# An antibody Fv against a Hymenobacter DUF4783 protein

The starting design is an antibody Fv modelled across a helix and neighbouring strands of a DUF4783 domain-containing protein from Hymenobacter.

Target: MKNLLLLFVLLPSFGAWAQVPSKLEEEKAKQAVRADIEKRASARRMIYQPGEFQTSLYANTEQKADLAGSIVVVHSFQVKDSTDVRRPYQVSYLVTAAGQVYVQEVVTPRR

Starting design: VH: EVQLVESGGGLVQPGGSLRLSCAASGFTFSDEIMHWVRQAPGKGLEWVGWIELDEGYTDYADSVKGRFTISADTSKNTAYLQMNSLRAEDTAVYYCARLGVKSSYWGQGTLVTVSS VL: DIQMTQSPSSLSASVGDRVTITCRASQDIGYNLAWYQQKPGKAPKLLIYSALNRASGVPSRFSGSGSGTDFTLTISSLQPEDFATYYCQQSDFLILTFGQGTKVEIK

Folding the sequences together gives this model.
């Protein structure tokens, strides 16, 4: 059930128009996610290799004020460790209006 | 409803091998990750590793790399932990778990005792 | 692997006490921290996810705070059912590490 909700973020839907952030909001959220991953990967001596981003507005169905205006960023990427092993990820991030970056759900890539 | 049932625990001598199973019942999604976590008697939790059930990606804790292998048979909704070169410090209850960001599901655990 | 250090290892408290448990990561893990509760003979139960958020069904007396390397679990008014062992767990890049645990005992 919970994993099916993440898949719906990746698919076009009837409500997608209301869930599209502005171009400025989108770019700020993507930059926040990129910077967060790069910082933590660098600390672990891993190389971050970004892939696709998909963005949408967070529905905030629980009406949490600190999450108002948040952006969902679904991001596919790889990290390469010091042994040259590549690990692919697909992760749904929640980026708050204040710029905090949270992992919402970890989803492994599908081919 | 997700249920996880571990099996295959028992007594084994140092240097020996043992394979644990984790049978999942209910639906298995192609992008699920299954974790193994162990707990020595009277001690804390220690992550062992995980397998991504669709593509077979794995990762392991440093303490078990090279000795333990996680695998899965998706047709049986079952994950496996192959433990080789067992040591006394590997004695623990072994749990399989689905550890999401907002939720967790754990099996009942299976005891592995490594003793002469 | 990232090391997670909990403090204290154990504590004794009375019903109604405010309890604070800390957890320190050896490297910046952002908000990728969870708190678990475990009672004897039972599997762990998720209390706090993403450092700050209560899991479903968790009473409001439990709260989490912190980011980066320093994290705190607070129980604002300890209840009889809260005597248990508590673990922090980091999950950065799906490489998991648990703290050594904090046993909360009745005084």

All structures and binding outcomes here are computed, not measured. Numbering is sequential within each chain.

VL Phe93 sits between helix and strands, among target Ile37, Arg40, Ala41, Arg44, Met46, Val79 and Tyr89. Salt bridges join VL Asp92 to target Arg40 and Arg44, VL Asp28 to target Lys39, and VH Asp59 to target Arg87. Each candidate derives from, and is compared with, the best design so far, called the incumbent.

## The light-chain aromatics and their surroundings

With aspartate in place of VH Glu52 and phenylalanine in place of VL Tyr31, predicted binding is essentially unchanged. Hydrogen bonds to target Thr108 and Gln100 disappear while packing persists, suggesting that neither bond is essential. The starting design remains the incumbent.

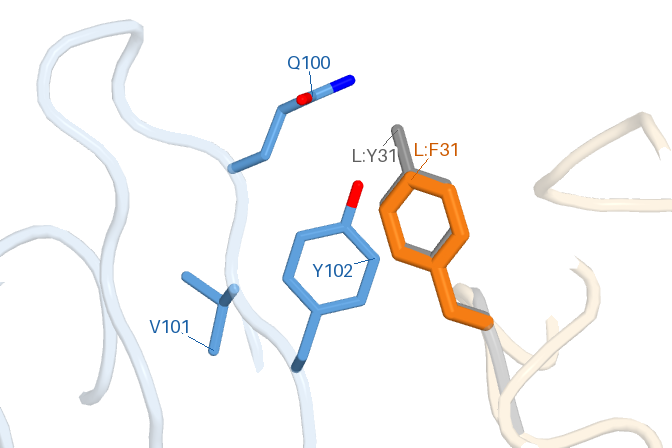
Phenylalanine (orange) in place of VL Tyr31 (gray), with target Gln100 and Tyr102 (blue). Each close-up shows one of several predicted models, with close polar atoms joined by dashes; only those that persist from model to model count as bonds in the text.

A candidate with valine in place of both VH Ile33 and VL Phe93 is predicted to bind far more weakly. No reliable pose emerges. Valine is probably too small to fill the phenylalanine's pocket, although VH packing against target Thr108 may also suffer.

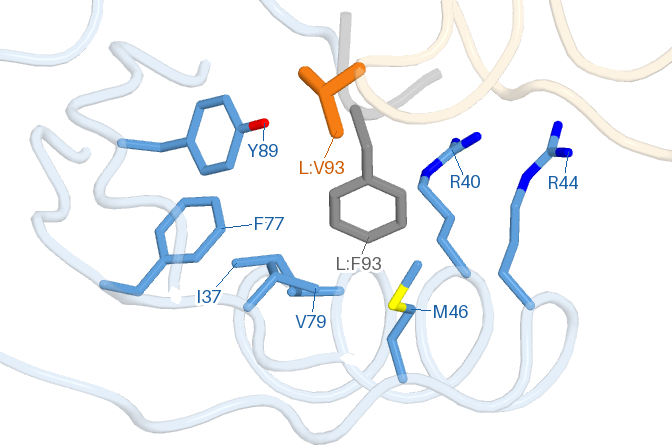
Valine in place of VL Phe93, with target Ile37, Val79 and Tyr89.

Tyrosine in place of VH Asp59, leucine in place of VH Val101, arginine in place of VL Leu52 and tryptophan in place of VL Phe93 make predicted binding much weaker. The pose is uncertain; losing the charge paired with target Arg87 and crowding the pocket are both plausible causes.

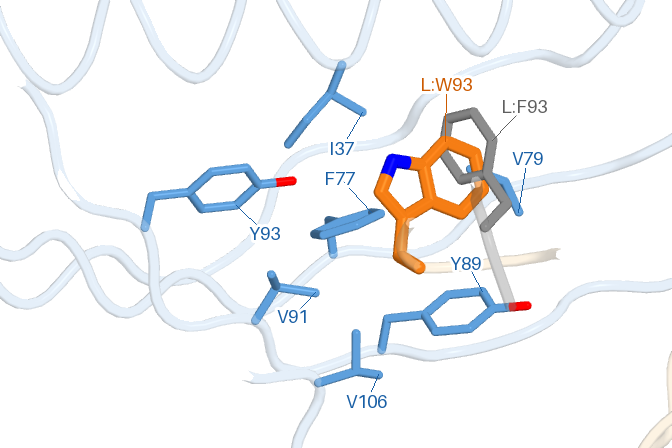
Tryptophan in place of VL Phe93, with target Ile37, Phe77 and Tyr89.

The next candidate has glycine in place of VH Asp59, with phenylalanine, lysine and threonine in place of VL Leu52, Asp92 and Ile95, respectively. It is predicted to bind far more weakly. Its placement is unresolved, but it removes two carboxylates that paired with target arginines, and lysine may add repulsion.

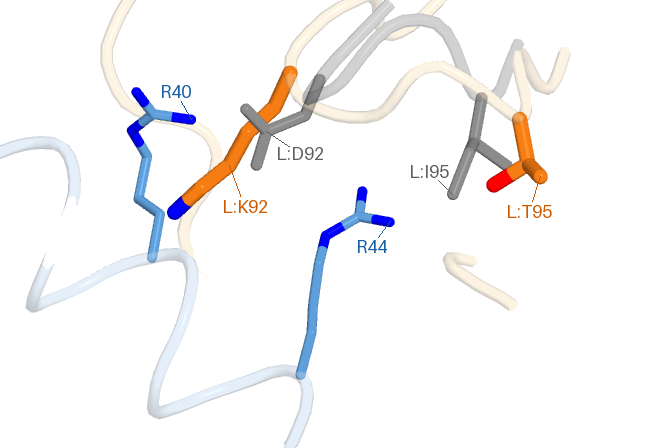
Lysine and threonine in place of VL Asp92 and Ile95, overlaid on the incumbent's pose beside target Arg40 and Arg44.

Given tyrosine in place of VH Arg98 and tryptophan in place of VL Phe93, the Fv is predicted to bind much more weakly. The larger ring reaches target Phe77 but leaves target Arg44 and Met46, and the pose shifts, suggesting an awkward fit. VH position 98 makes no consistent contact but could affect loop shape.

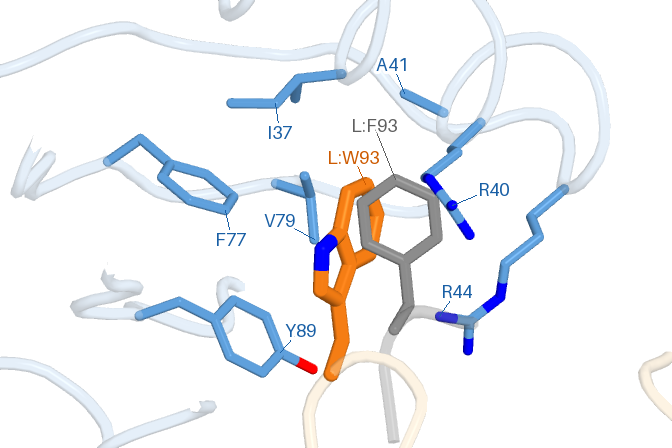
Tryptophan in place of VL Phe93, with target Arg40, Arg44, Phe77 and Tyr89.

Threonine in place of VH Ile33 and aspartate in place of VL Tyr31 greatly weaken predicted binding. Without a dependable pose the cause is unclear, though aspartate lacks the ring that lay against target Gln100 and Tyr102.

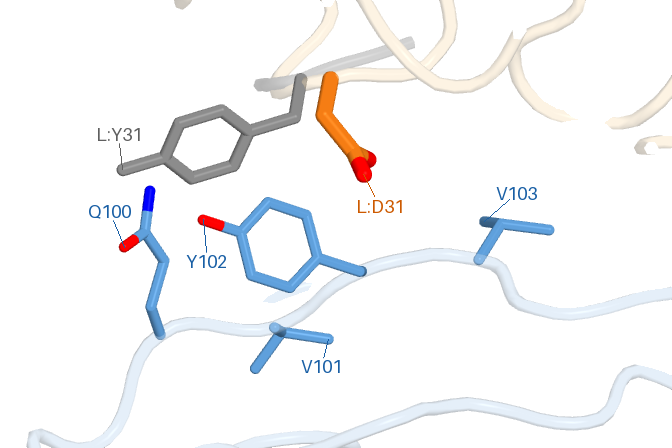
Aspartate in place of VL Tyr31, with target Gln100 and Tyr102.

With arginine in place of VH Ser30 and lysine in place of VL Tyr31, the candidate is predicted to bind more weakly. Lysine still meets target Tyr102 but loses target Gln100, while the arginine finds no stable partner. Phenylalanine preserved both packing contacts, so a ring seems to suit this surface.

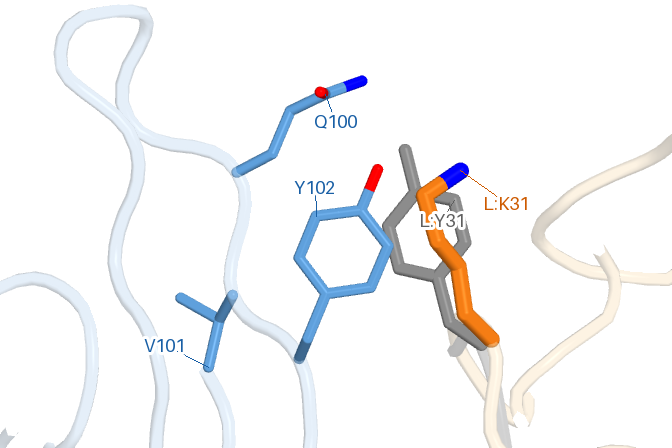
Lysine in place of VL Tyr31, with target Gln100 and Tyr102.

## CDR-H2 and the light-chain loops

Aspartate in place of VH Ser30 and phenylalanine in place of VH Tyr57 leave predicted binding about level, and neither is kept. The aspartate makes no lasting contact. The ring still rests on target Pro88, and its lost hydrogen bond to target Arg111 appears dispensable.

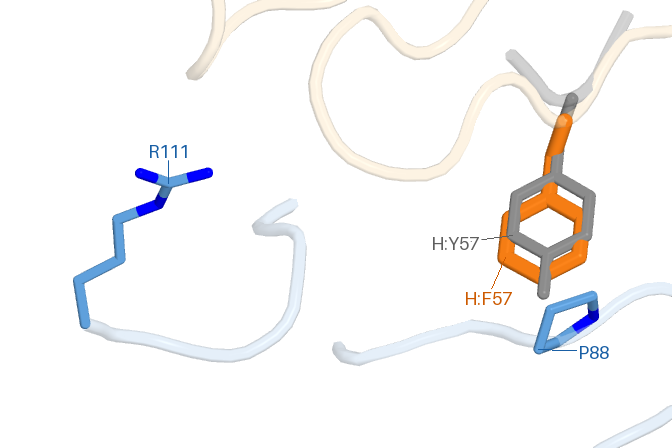
Phenylalanine in place of VH Tyr57, with target Pro88 and Arg111.

An Fv carrying asparagine in place of VL Gln90 and aspartate in place of VL Phe93 is predicted to bind far more weakly. It has no settled pose. The glutamine only grazed target Arg44, so a charge in the phenylalanine's largely hydrophobic pocket is the likelier cause.

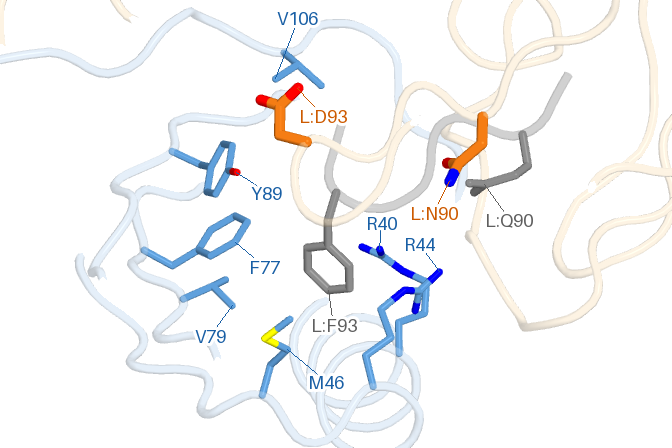
Asparagine and aspartate in place of VL Gln90 and Phe93, with target Arg44, Met46 and Tyr89.

Aspartate, isoleucine, glycine and serine in place of VL Gly30, Ser50, Leu52 and Asp92, respectively, sharply reduce predicted affinity. New contacts cannot be assigned, but serine cannot form salt bridges with target Arg40 and Arg44, and glycine offers target Tyr102 no side chain.

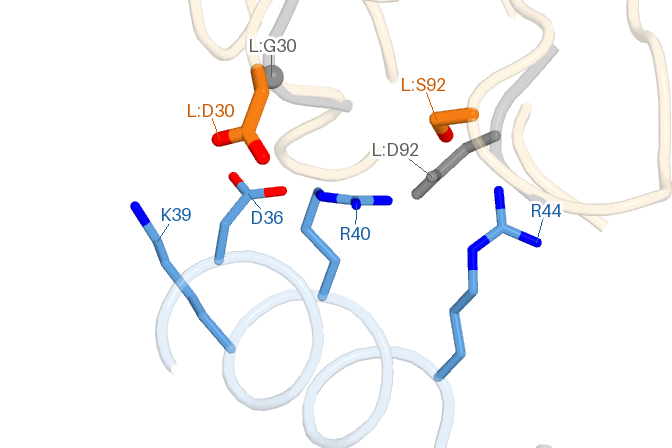
Aspartate and serine in place of VL Gly30 and Asp92, overlaid on the incumbent's pose beside target Asp36, Arg40 and Arg44.

Another candidate combines leucine and threonine in place of VH Ile33 and Ser103 with serine and arginine in place of VL Asp28 and Tyr31. It is predicted to bind much more weakly. Its orientation is uncertain, but losing the salt bridge to target Lys39 and the ring against target Tyr102 could both contribute.

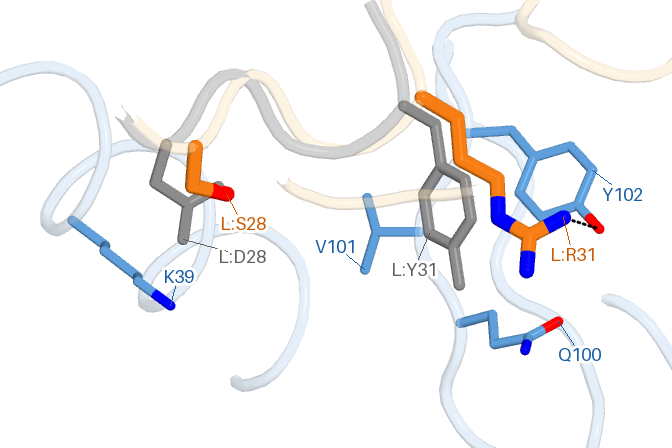
Serine and arginine in place of VL Asp28 and Tyr31, with target Lys39 and Tyr102.

With arginine, histidine and tyrosine in place of VH Glu55, Tyr57 and Ser103, plus tyrosine in place of VL Leu94, the Fv is predicted to bind more weakly. Histidine only skims target Pro88, and the arginine approaches positively charged target Arg111. These changes may outweigh a new salt bridge from VH Asp54 to that residue. VL Tyr94 retains the leucine's partners.

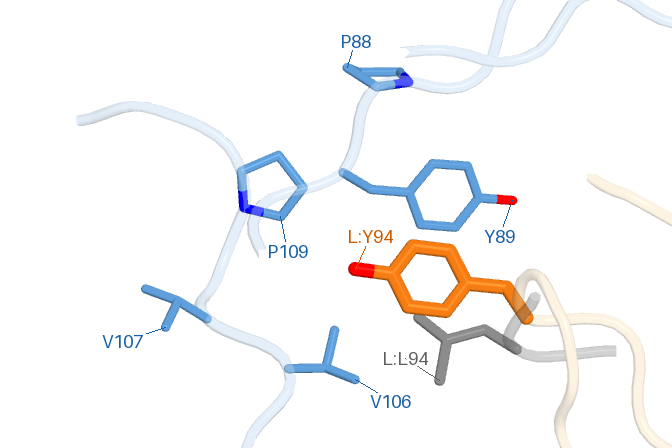
Tyrosine in place of VL Leu94, with target Tyr89 and Val106.

## The target's C-terminal tail and helix edge

Aspartate, asparagine and arginine in place of VH Phe29, Asp31 and Gly100, with threonine in place of VL Asn32, yield a candidate predicted to bind more tightly. It becomes the incumbent. VH Asn31 now brushes target Arg110, and VH Arg100 brushes target Glu105. Elsewhere, VH Glu55 settles against target Arg110 and VL Gln27 against target Ala43. The contacts identify no single cause.

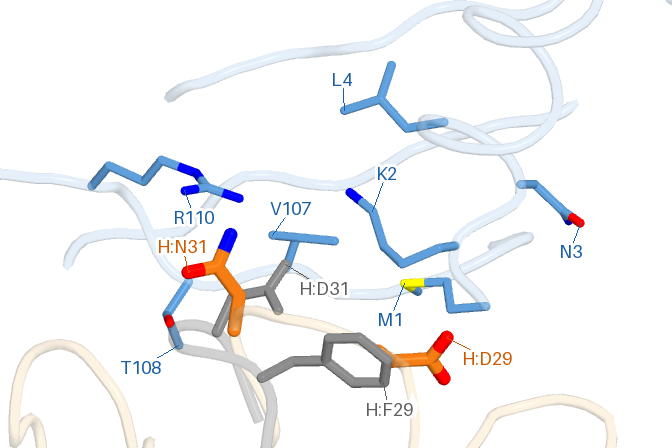
Aspartate and asparagine in place of VH Phe29 and Asp31, with target Val107, Thr108 and Arg110.

Adding tyrosine in place of VH Asp54 and asparagine in place of VL Gly30 tightens predicted binding, and both mutations carry forward. Where glycine scarcely reached target Arg40, asparagine hydrogen-bonds to target Asp36 and the backbone of target Val101. Bridging helix and strand may help, but the tyrosine, despite lacking steady contacts, could contribute indirectly: nearby VH Trp50 and Thr58 now engage target Arg87.

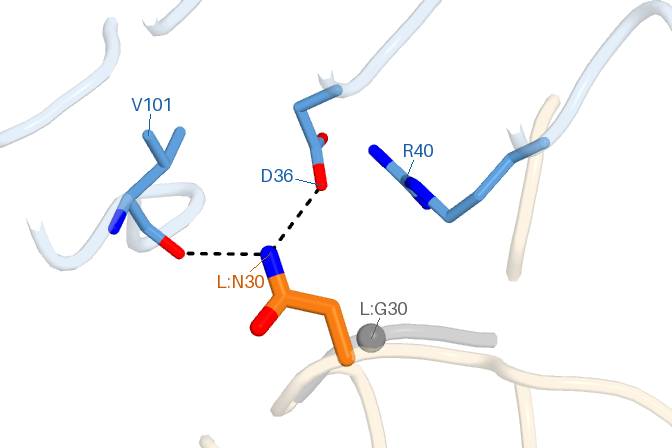
Asparagine in place of VL Gly30, with target Asp36, Arg40 and Val101.

With aspartate in place of VH Glu52 and threonine in place of VL Ile29, the candidate is predicted to bind more tightly and replaces the incumbent. The aspartate hydrogen-bonds to target Thr108, where the incumbent's glutamate only packed. VL Thr29 turns a glancing contact with target Arg40 into a backbone hydrogen bond. The same aspartate accompanied no gain earlier, so the threonine or the altered background may matter.

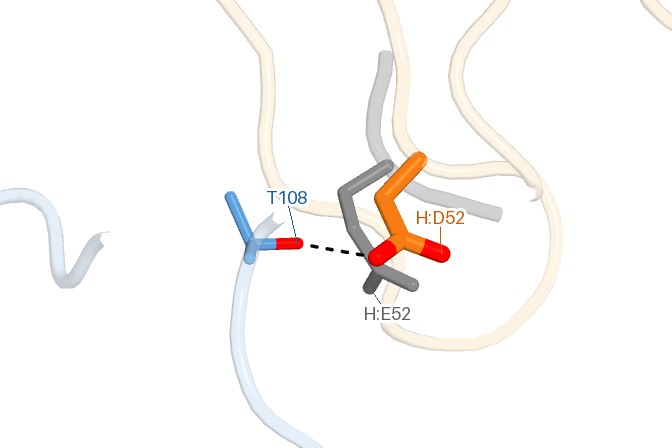
Aspartate in place of VH Glu52, with target Thr108.

## The whole interface

This last candidate is the best overall and is predicted to bind far more tightly than the starting design. It carries VH Asp29, Asn31, Asp52, Tyr54 and Arg100, and VL Thr29, Asn30 and Thr32.

Final design: VH: EVQLVESGGGLVQPGGSLRLSCAASGFTDSNEIMHWVRQAPGKGLEWVGWIDLYEGYTDYADSVKGRFTISADTSKNTAYLQMNSLRAEDTAVYYCARLRVKSSYWGQGTLVTVSS VL: DIQMTQSPSSLSASVGDRVTITCRASQDTNYTLAWYQQKPGKAPKLLIYSALNRASGVPSRFSGSGSGTDFTLTISSLQPEDFATYYCQQSDFLILTFGQGTKVEIK

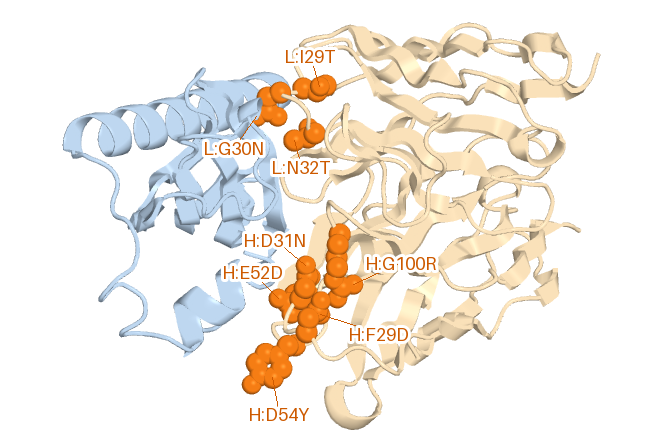
The final complex, with the target pale blue, the binder pale orange and mutated side chains as orange spheres.

The predictions favor phenylalanine at VL 93 in the pocket between helix and strands, and aspartates at VL 28, VL 92 and VH 59 facing the target's lysine and arginines. They favor six-membered aromatic rings at VL 31 and VH 57, with the hydroxyl apparently optional. Around this core, they favor short polar residues at VL 29, 30 and 32 and VH 52, which hydrogen-bond through side chain or backbone to target Asp36, Arg40 and Thr108.

They disfavor shrinking, enlarging or charging VL 93, charging VL 31, removing the paired aspartates, and placing positive charge beside target arginines. Because every candidate combines mutations, each positional preference remains an inference.